# Antibody Fv design against a HalOD1 output domain

The target is a HalOD1 output domain-containing protein from Natronomonas: MTFLLTLIEAIAMAEDKEPDELDLFLEDHISTEAIQHLDDHDSESWMLQFELPSHTVQIAGDGTILIDGDDEQSTD

The starting Fv, numbered sequentially along its heavy (H:) and light (L:) chains, is: VH: EVQLVQSGAEVKKPGESLKISCKGSGYTFTSHWIGWVRQMPGKGLEWMGIINPDDSDTRYSPSFQGQVTISADKSISTAYLQWSSLKASDTAMYYCARIALLTGEGFFWGQGTLVTVSS VL: DIQMTQSPSSLSASVGDRVTITCRASQSIDKLLNWYQQKPGKAPKLLIYAASSLQSGVPSRFSGSGSGTDFTLTISSLQPEDFATYYCQQSLTSLATFGQGTKVEVK

The two are predicted to dock like this:
């Protein structure tokens, strides 16, 4: 599974767009090299949150990707 | 059908200015970045820069920064590549391309514009 | 800058041969890599995107594989129309970079 490709696809879905309609370069908002280093790490015990202009993104070492936080659903 | 149609071949002398065009049709022009690619005779492909036609956000590769101007007029679905003073080393084929950031489904190329610069 | 290194720079092959072209990135680009075919006097044509996804209308004899830094384009059984130059291109950054190209010539 390609983590960066999956992340970009998740962002496009959150914007109700096809992937080729997205006019966002992820590198403008977060270091993709840093994300790849985290993803390559042996431990899955990490979480990263960062901001896009219209979204909050959460990613975790187990492959979890949340756009605009299903973490609030954890209280439900 | 998505099409990118470029302006015709140019024969110019060093020191002359030039503006070549790339007109998009068959899609919403502002939904994709447009890039310009140089191919010198017998050489490979080089990205020169890209533009978002919606807001004119323009990015140049380092080798081309300050050497060319990339622009767009979204009202006529057209992107441009422009030189203020051509050099013989600018002799090349120039392609425009519609960029897809995540998938290749949006990758379409213009037919190319041959620019020949000679005394 | 992410540098893309293709090998070989050229190869000779016969119709029916299995052809393999490789591309190496100077840093990980995930699966964000495209393959193009270019014939003389023509614009490049996209074959493969996202390392392994076949573009619509491209024959199934073309396949791509790899992730991270090492990528492969394979033509399972070369056809006469496949003699061309092939380019890889990283699509991770907004200023994409191409490999140097691989010319596939008739033997």
């Amino acid at each position: 599974m390609t983590f960066l490709l999956t992340l970009i696809e998740a962002i496009a879905m959150a914007e109700d767009k096809e992937p080729d309609e997205l006019d966002l370069f992820l590198e403008d908002h977060i270091s993709t090299e840093a994300i790849q280093h985290l993803d390559d790490h042996d431990s899955e015990s990490w979480m990263l949150q960062f901001e896009l202009p219209s979204h909050t993104v959460q990613i975790a070492g187990d492959g979890t990707i949340l756009i605009d936080g299903d973490d609030e659903q954890s209280t439900d | 059908e998505v099409q990118l149609v470029q302006s015709g071949a140019e024969v110019k002398k060093p020191g002359e200015s030039l503006k070549i065009s790339c007109k998009g049709s068959g899609y919403t022009f502002t939904s994709h970045w447009i890039g310009w690619v140089r191919q010198m005779p017998g050489k490979g492909l080089e990205w020169m820069g890209i533009i978002n036609p919606d807001d004119s956000d323009t990015r140049y590769s380092p080798s081309f920064q300050g050497q060319v101007t990339i622009s767009a007029d979204k009202s006529i679905s057209t992107a441009y590549l422009q030189w203020s003073s051509l050099k013989a080393s600018d002799t090349a084929m120039y392609y425009c391309a519609r960029i897809a950031l995540l998938t290749g489904e949006g990758f379409f190329w213009g037919q190319g514009t041959l620019v020949t610069v000679s005394s | 800058d992410i540098q893309m290194t293709q090998s070989p720079s050229s190869l000779s092959a016969s119709v029916g041969d299995r052809v393999t072209i490789t591309c190496r990135a100077s840093q990980s680009i995930d699966k964000l890599l495209n393959w193009y075919q270019q014939k003389p006097g023509k614009a490049p044509k996209l074959l493969i995107y996202a390392a392994s996804s076949l573009q619509s209308g491209v024959p199934s004899r073309f396949s791509g594989s790899g992730s991270g830094t090492d990528f492969t384009l394979t033509i399972s059984s070369l056809q006469p129309e496949d003699f061309a130059t092939y380019y890889c291109q990283q699509s991770l950054t907004s200023l994409a970079t191409f490999g140097q190209g691989t010319k596939v010539e008739v033997k």

All structures and outcomes here come from computational prediction, and no affinity has been measured.

## CDR-H3 and CDR-L1

Round 1 changes R to N at position H:98, a CDR-H3 residue that only grazes target D20. The mutation is predicted to weaken binding, and the starting sequence remains the working design. The variant cannot be placed reliably on the target. Losing a positive charge near D20 may matter, as may losing support at the base of the loop.

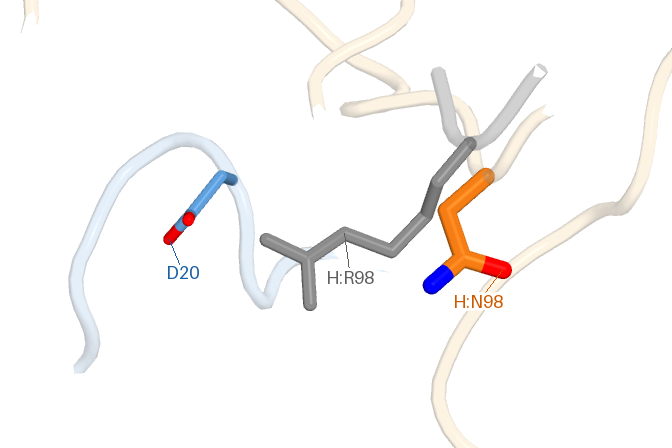
R to N at H:98 beside target D20, with the old side chain gray, the new one orange and the target blue. Each close-up shows one of several predicted models, with close polar atoms joined by dashes; some don't hold up in repeat predictions, and the text doesn't count them.

Round 2 combines G to V at H:106, which lightly touches target D20, with S to T at L:28, whose backbone and side chain both hydrogen-bond to target Q36. The modelled interaction gets much weaker, and the pair is dropped. No dependable pose emerges. Both mutations add a branch close to the backbone, which could strain either loop.

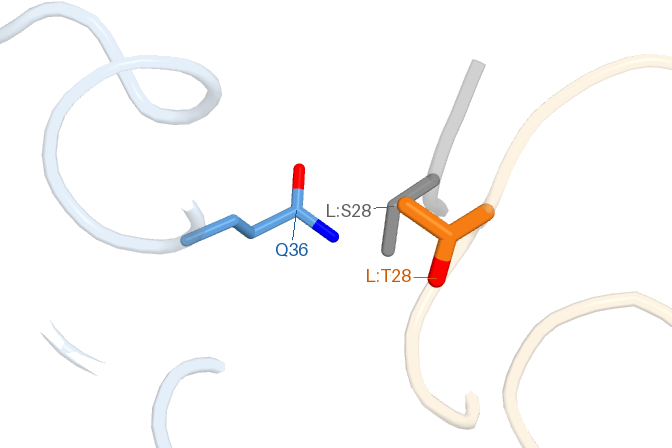
S to T at L:28, with target Q36.

Round 3 makes three mutations: S to M at H:31, at the margin of target E21; L to I at H:102, against target P19; and D to N at L:30, which rests on target T2 and L4 and hydrogen-bonds to the backbone of F3 and L4. The variant is predicted to bind far more weakly and is discarded. Its placement is uncertain. Asparagine may suit the backbone NH groups at the start of that helix less well than aspartate, although the other mutations could also be responsible.

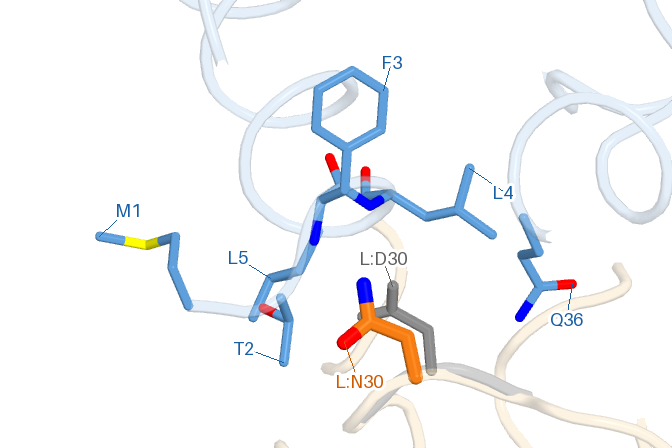
D to N at L:30, laid onto the earlier pose, with target M1 to L5 and Q36.

Round 4 changes E to R at H:105, where the glutamate lies near the like charge of target D20, and K to A at L:31, where the lysine lies against target T2. Together they are expected to enhance affinity, and both enter the working design. H:R105 forms a salt bridge with D20, while L:A31 brushes target L5. L:A50 also reaches L5, and H:L102 shifts from target P19 to L24. Turning repulsion into attraction is a plausible explanation, but neither mutation is tested alone.

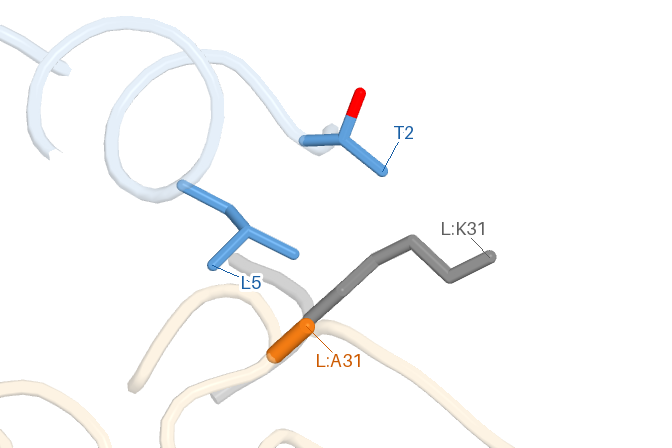
K to A at L:31, with target T2 and L5.

## Packing around target F25 and L5

Round 5 introduces I to F at H:99, which skims target D23; L to P at H:101, which lies across target D23, L24 and F25; and L to V at L:32, which contacts target I8. The modelled interaction gets stronger, so all three are carried forward. H:P101 keeps the leucine's partners, H:F99 has no consistent contact, and L:V32 gives up I8 and only grazes L5. New hydrogen bonds join H:N52 to D23, H:T103 to D20, and the backbones of H:L102 and target L24. Proline may hold CDR-H3 in a shape that supports this bonding, though its contribution is not isolated.

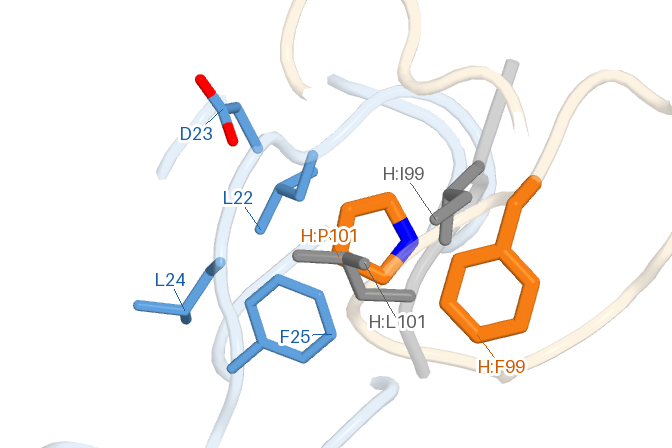
L to P at H:101 and I to F at H:99, with target L22, D23, L24 and F25.

Round 6 pairs A to V at H:100, next to target D20, with A to T at L:31, which now sits against target T2 and L5. The pair is expected to reduce affinity and is not kept. H:V100 still contacts D20, and L:T31 hydrogen-bonds to T2 but loses its packing on L5. The bond from H:N52 to target D23 disappears, and H:W33 switches to bonding with the D23 backbone. The added bulk may nudge the loops out of their previous fit.

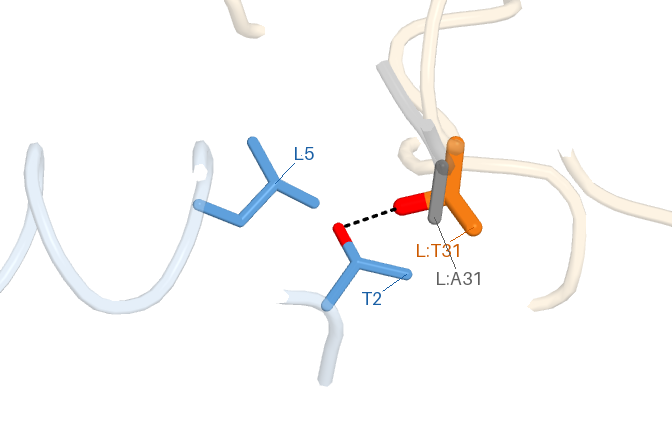
A to T at L:31, with target T2 and L5.

Round 7 changes V back to L at L:32, where valine makes only faint contact with target L5. This is predicted to strengthen binding, and leucine joins the working design. The longer side chain reaches target I8 again, which probably outweighs a lost contact between L:L92 and target L4. The gain in round 5 therefore appears to have come despite the valine.

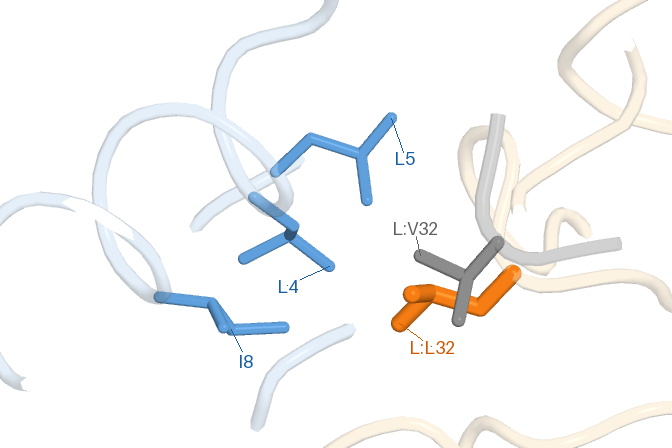
V to L at L:32, with target L4, L5 and I8.

## CDR-L3 and the heavy-chain loops

Round 8 combines G to R at H:106, now without a lasting target contact, and L to Y at L:92, which rests on target T32. The variant is predicted to bind much more weakly, and the working design stands. No reliable complex is obtained. As with valine in round 2, a side chain at H:106 might distort CDR-H3, but both replacements come with a second mutation.

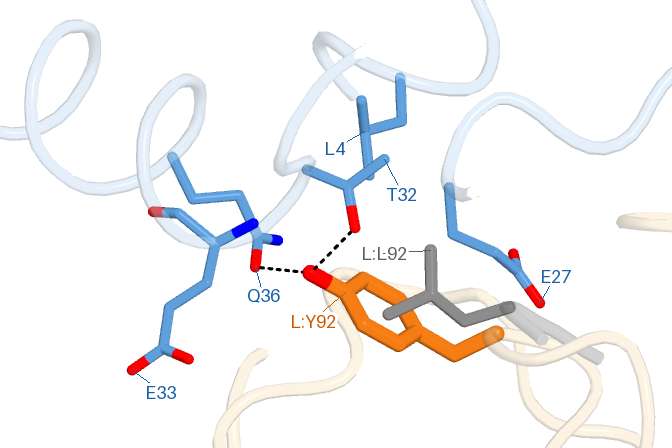
L to Y at L:92, with target L4, E27, T32, E33 and Q36.

Round 9 changes R to H at H:59, a CDR-H2 residue that lies against target F25 and forms a salt bridge with D28. A large reduction in affinity is expected, so arginine stays. Histidine still touches F25 but offers D28 only a hydrogen bond, and H:W33 loses its hydrogen bond to target D23. The shorter, mostly neutral side chain seems a poor substitute for a full positive charge.

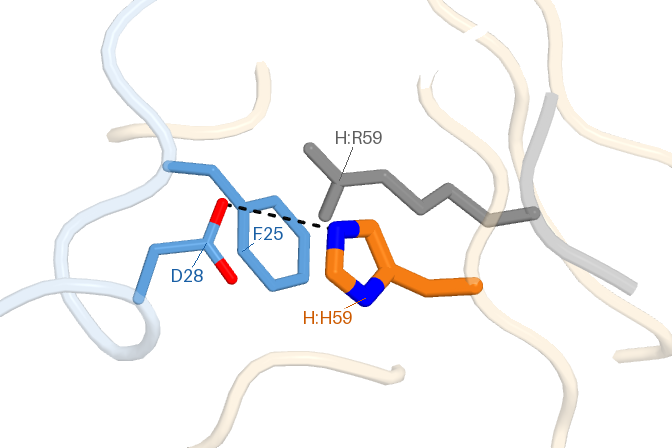
R to H at H:59, with target F25 and D28.

Round 10 tests L to Y at L:92 alone, again replacing the leucine against target T32. The modelled interaction gets weaker, and the mutation is set aside. Tyrosine nevertheless contacts target L4, T32 and Q36 and hydrogen-bonds to T32, Q36 and the E33 backbone. These added contacts do not explain the decline. Because the drop is smaller than in round 8, H:R106 probably added to that loss.

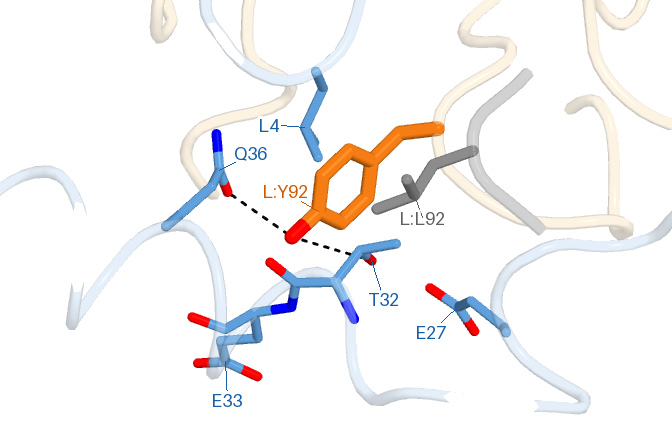
L to Y at L:92 as a single mutation, with target L4, E27, T32, E33 and Q36.

Round 11 joins L to Y at L:92, beside target T32, with A to R at L:96, which has no regular target partner. This combination is predicted to weaken binding and is not adopted. The tyrosine makes much the same contacts as before, while L:R96 just reaches target F25. L:Q27 gains a hydrogen bond to target E33, and L:D30 exchanges one with T2 for one with the F3 backbone. The arginine finds no acidic partner on the target and apparently cannot offset the tyrosine.

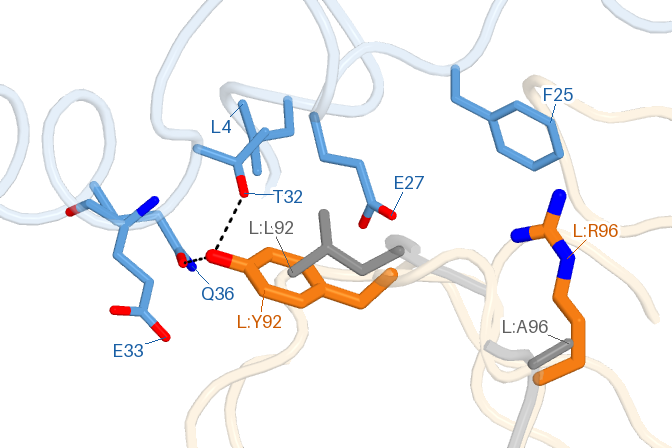
L to Y at L:92 and A to R at L:96, with target L4, F25, E27, T32, E33 and Q36.

Round 12 combines H to D at H:32, which currently makes no persistent contact, with L to Y at L:92, next to target T32. Affinity is expected to fall sharply, and neither is retained. The pose is unresolved. Since tyrosine alone costs less, the aspartate likely contributes, perhaps by bringing negative charge near target D20, whose backbone H:H32 bonds to in the starting design.

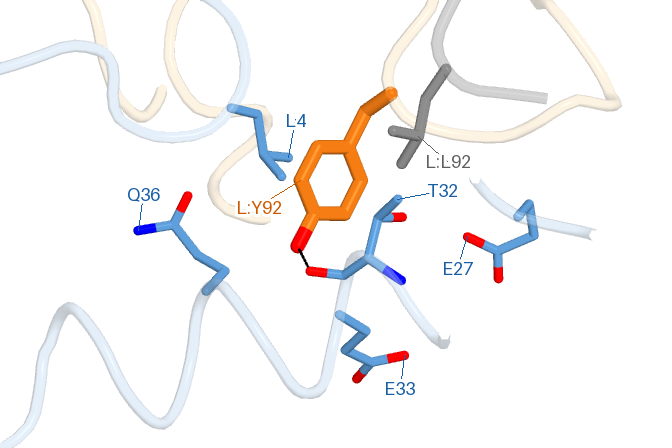
L to Y at L:92, with target L4, E27, T32, E33 and Q36.

## The acidic residues and their neighbors

Round 13 makes N to L at H:52, a hydrogen-bond partner of target D23; L to F at H:102, nestled among target I8, L22 and L24; and S to R at L:94, against target F25. The modelled interaction gets far weaker, and all three are dropped. H:F102 adds a contact with target L26 and L:R94 forms a salt bridge with D28, but H:L52 loses the D23 bond. H:R59 also leaves F25, and H:T103 leaves target P19. Lost polar pairing or crowding could be responsible, and the mutations cannot be separated.

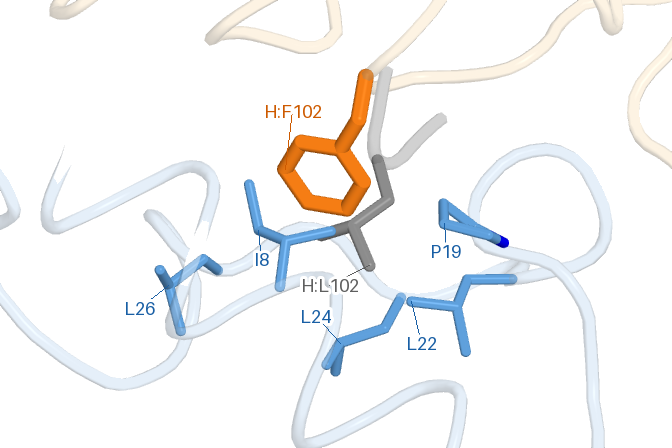
L to F at H:102, with target I8, P19, L22, L24 and L26.

Round 14 changes S to D at L:28, which hydrogen-bonds to target Q36, and S to P at L:94, which touches target F25. The variant is predicted to bind more tightly and becomes the working design. L:D28 keeps a side-chain bond to Q36 and lies against Q36 and D40, despite sharing the charge of D40. L:P94 contacts target E27, and H:F99 now meets F25. H:L102 regains target P19 while losing its packing on L24, and some light-chain contacts with T2 lapse. Proline may stabilize CDR-L3 in a useful shape, but the gain belongs to the pair.

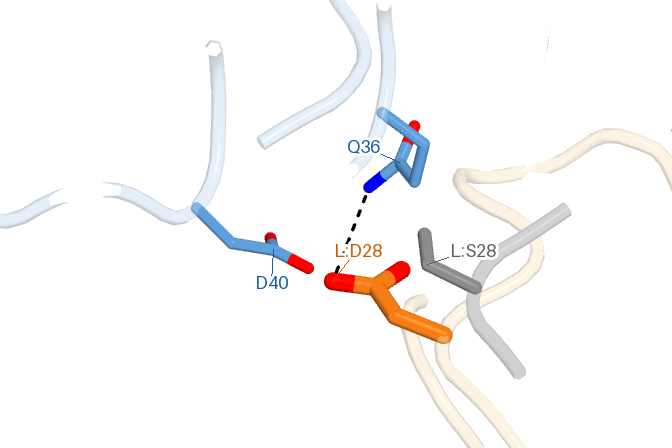
S to D at L:28, with the old binder laid onto the new pose and target Q36 and D40 drawn.

Round 15 pairs W to I at H:33, which hydrogen-bonds to target D23 and lies against F25, with A to K at L:50, which contacts target L5. The mutations are predicted to weaken binding substantially and are not kept. The variant has no trustworthy pose. Isoleucine lacks tryptophan's ring and hydrogen-bond donor, while lysine brings bulk and charge to a hydrophobic contact, so either could be costly.

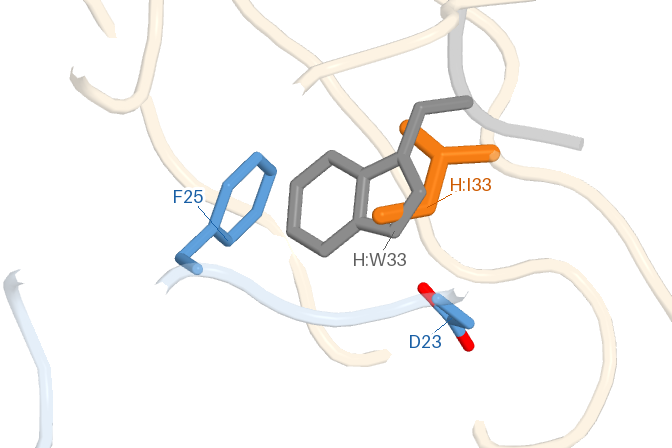
W to I at H:33, with target D23 and F25.

Round 16 changes R to F at H:59, the residue spanning target F25 and D28. This is expected to reduce affinity greatly, and arginine again remains. The complex cannot be modelled with confidence. Phenylalanine could in principle pack against F25, but it cannot pair with D28. Together with round 9, this points to the salt bridge as the important feature.

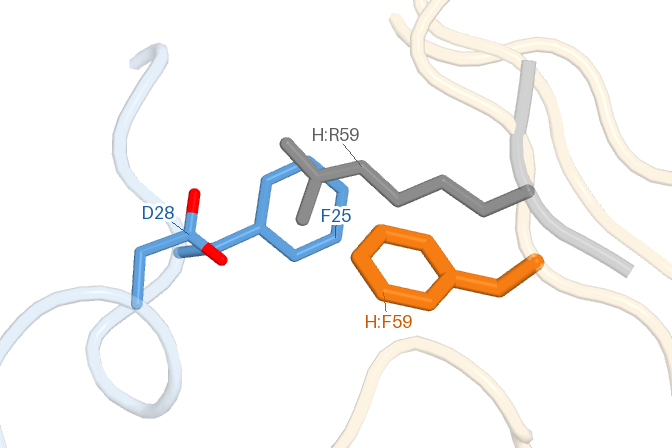
R to F at H:59, laid onto the earlier pose, with target F25 and D28.

Round 17 combines T to A at H:103, which contacts target P19 and hydrogen-bonds to D20, with D to R at L:30. That aspartate bonds to the backbone of target F3, L4 and L5 and lies near the like charge of D39. The variant is predicted to bind far more weakly and is discarded. Its orientation is uncertain. Both mutations remove hydrogen-bonding groups that the interface uses, which may outweigh any relief of repulsion from D39.

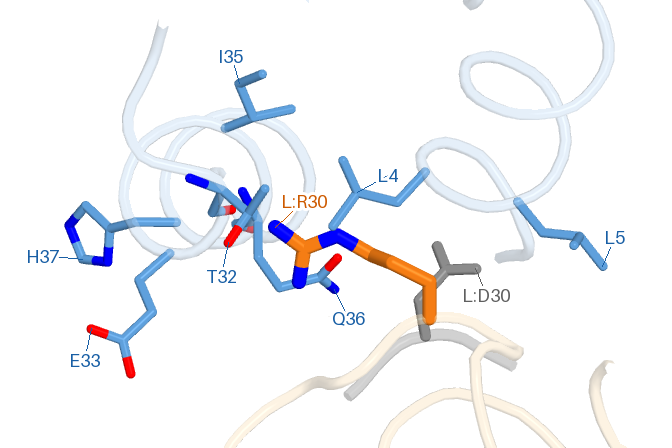
D to R at L:30, laid onto the earlier pose, with target L4, L5, T32, E33, I35, Q36 and H37.

## The interface as a whole

The best design is the one from round 14. It carries H:F99, H:P101, H:R105, L:D28, L:A31 and L:P94, has a confidently modelled interface, and is predicted to bind far more tightly than the starting Fv.

Its sequence is: VH: EVQLVQSGAEVKKPGESLKISCKGSGYTFTSHWIGWVRQMPGKGLEWMGIINPDDSDTRYSPSFQGQVTISADKSISTAYLQWSSLKASDTAMYYCARFAPLTGRGFFWGQGTLVTVSS VL: DIQMTQSPSSLSASVGDRVTITCRASQDIDALLNWYQQKPGKAPKLLIYAASSLQSGVPSRFSGSGSGTDFTLTISSLQPEDFATYYCQQSLTPLATFGQGTKVEVK

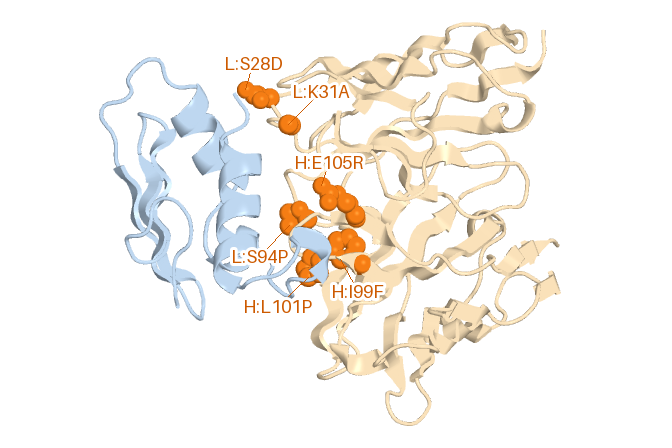
The final complex, with the target pale blue, the binder pale orange and side chains that differ from the start as orange spheres.

The predictions favor pairing the target's acidic residues with well-placed positive charges and hydrogen-bond donors. Arginine at H:59, facing D28, has the clearest support. H:R105 and H:T103 serve D20, and H:W33 serves D23. Charge alone is not enough, since variants with new arginines at H:106, L:30, L:94 or L:96 all fare worse, albeit alongside other mutations.

Hydrophobic contacts are favored in two places. Target F25 is surrounded by H:W33, H:I50, H:F99 and H:P101, while target L4, L5 and I8 meet L:L32, with L:A50 and H:L102 alongside. Leucine is preferred to valine at L:32 and to tyrosine at L:92, even though tyrosine makes more contacts.

Evidence from combined mutations is less certain. It favors aspartate at L:30 against the start of the target's first helix, a hydrogen-bonding side chain at L:28 for Q36, prolines at H:101 and L:94, and small residues at H:100, H:106 and L:31. The predictions argue against removing H:R98 or H:R59, placing acids near target D20, and giving up established hydrogen bonds for extra bulk.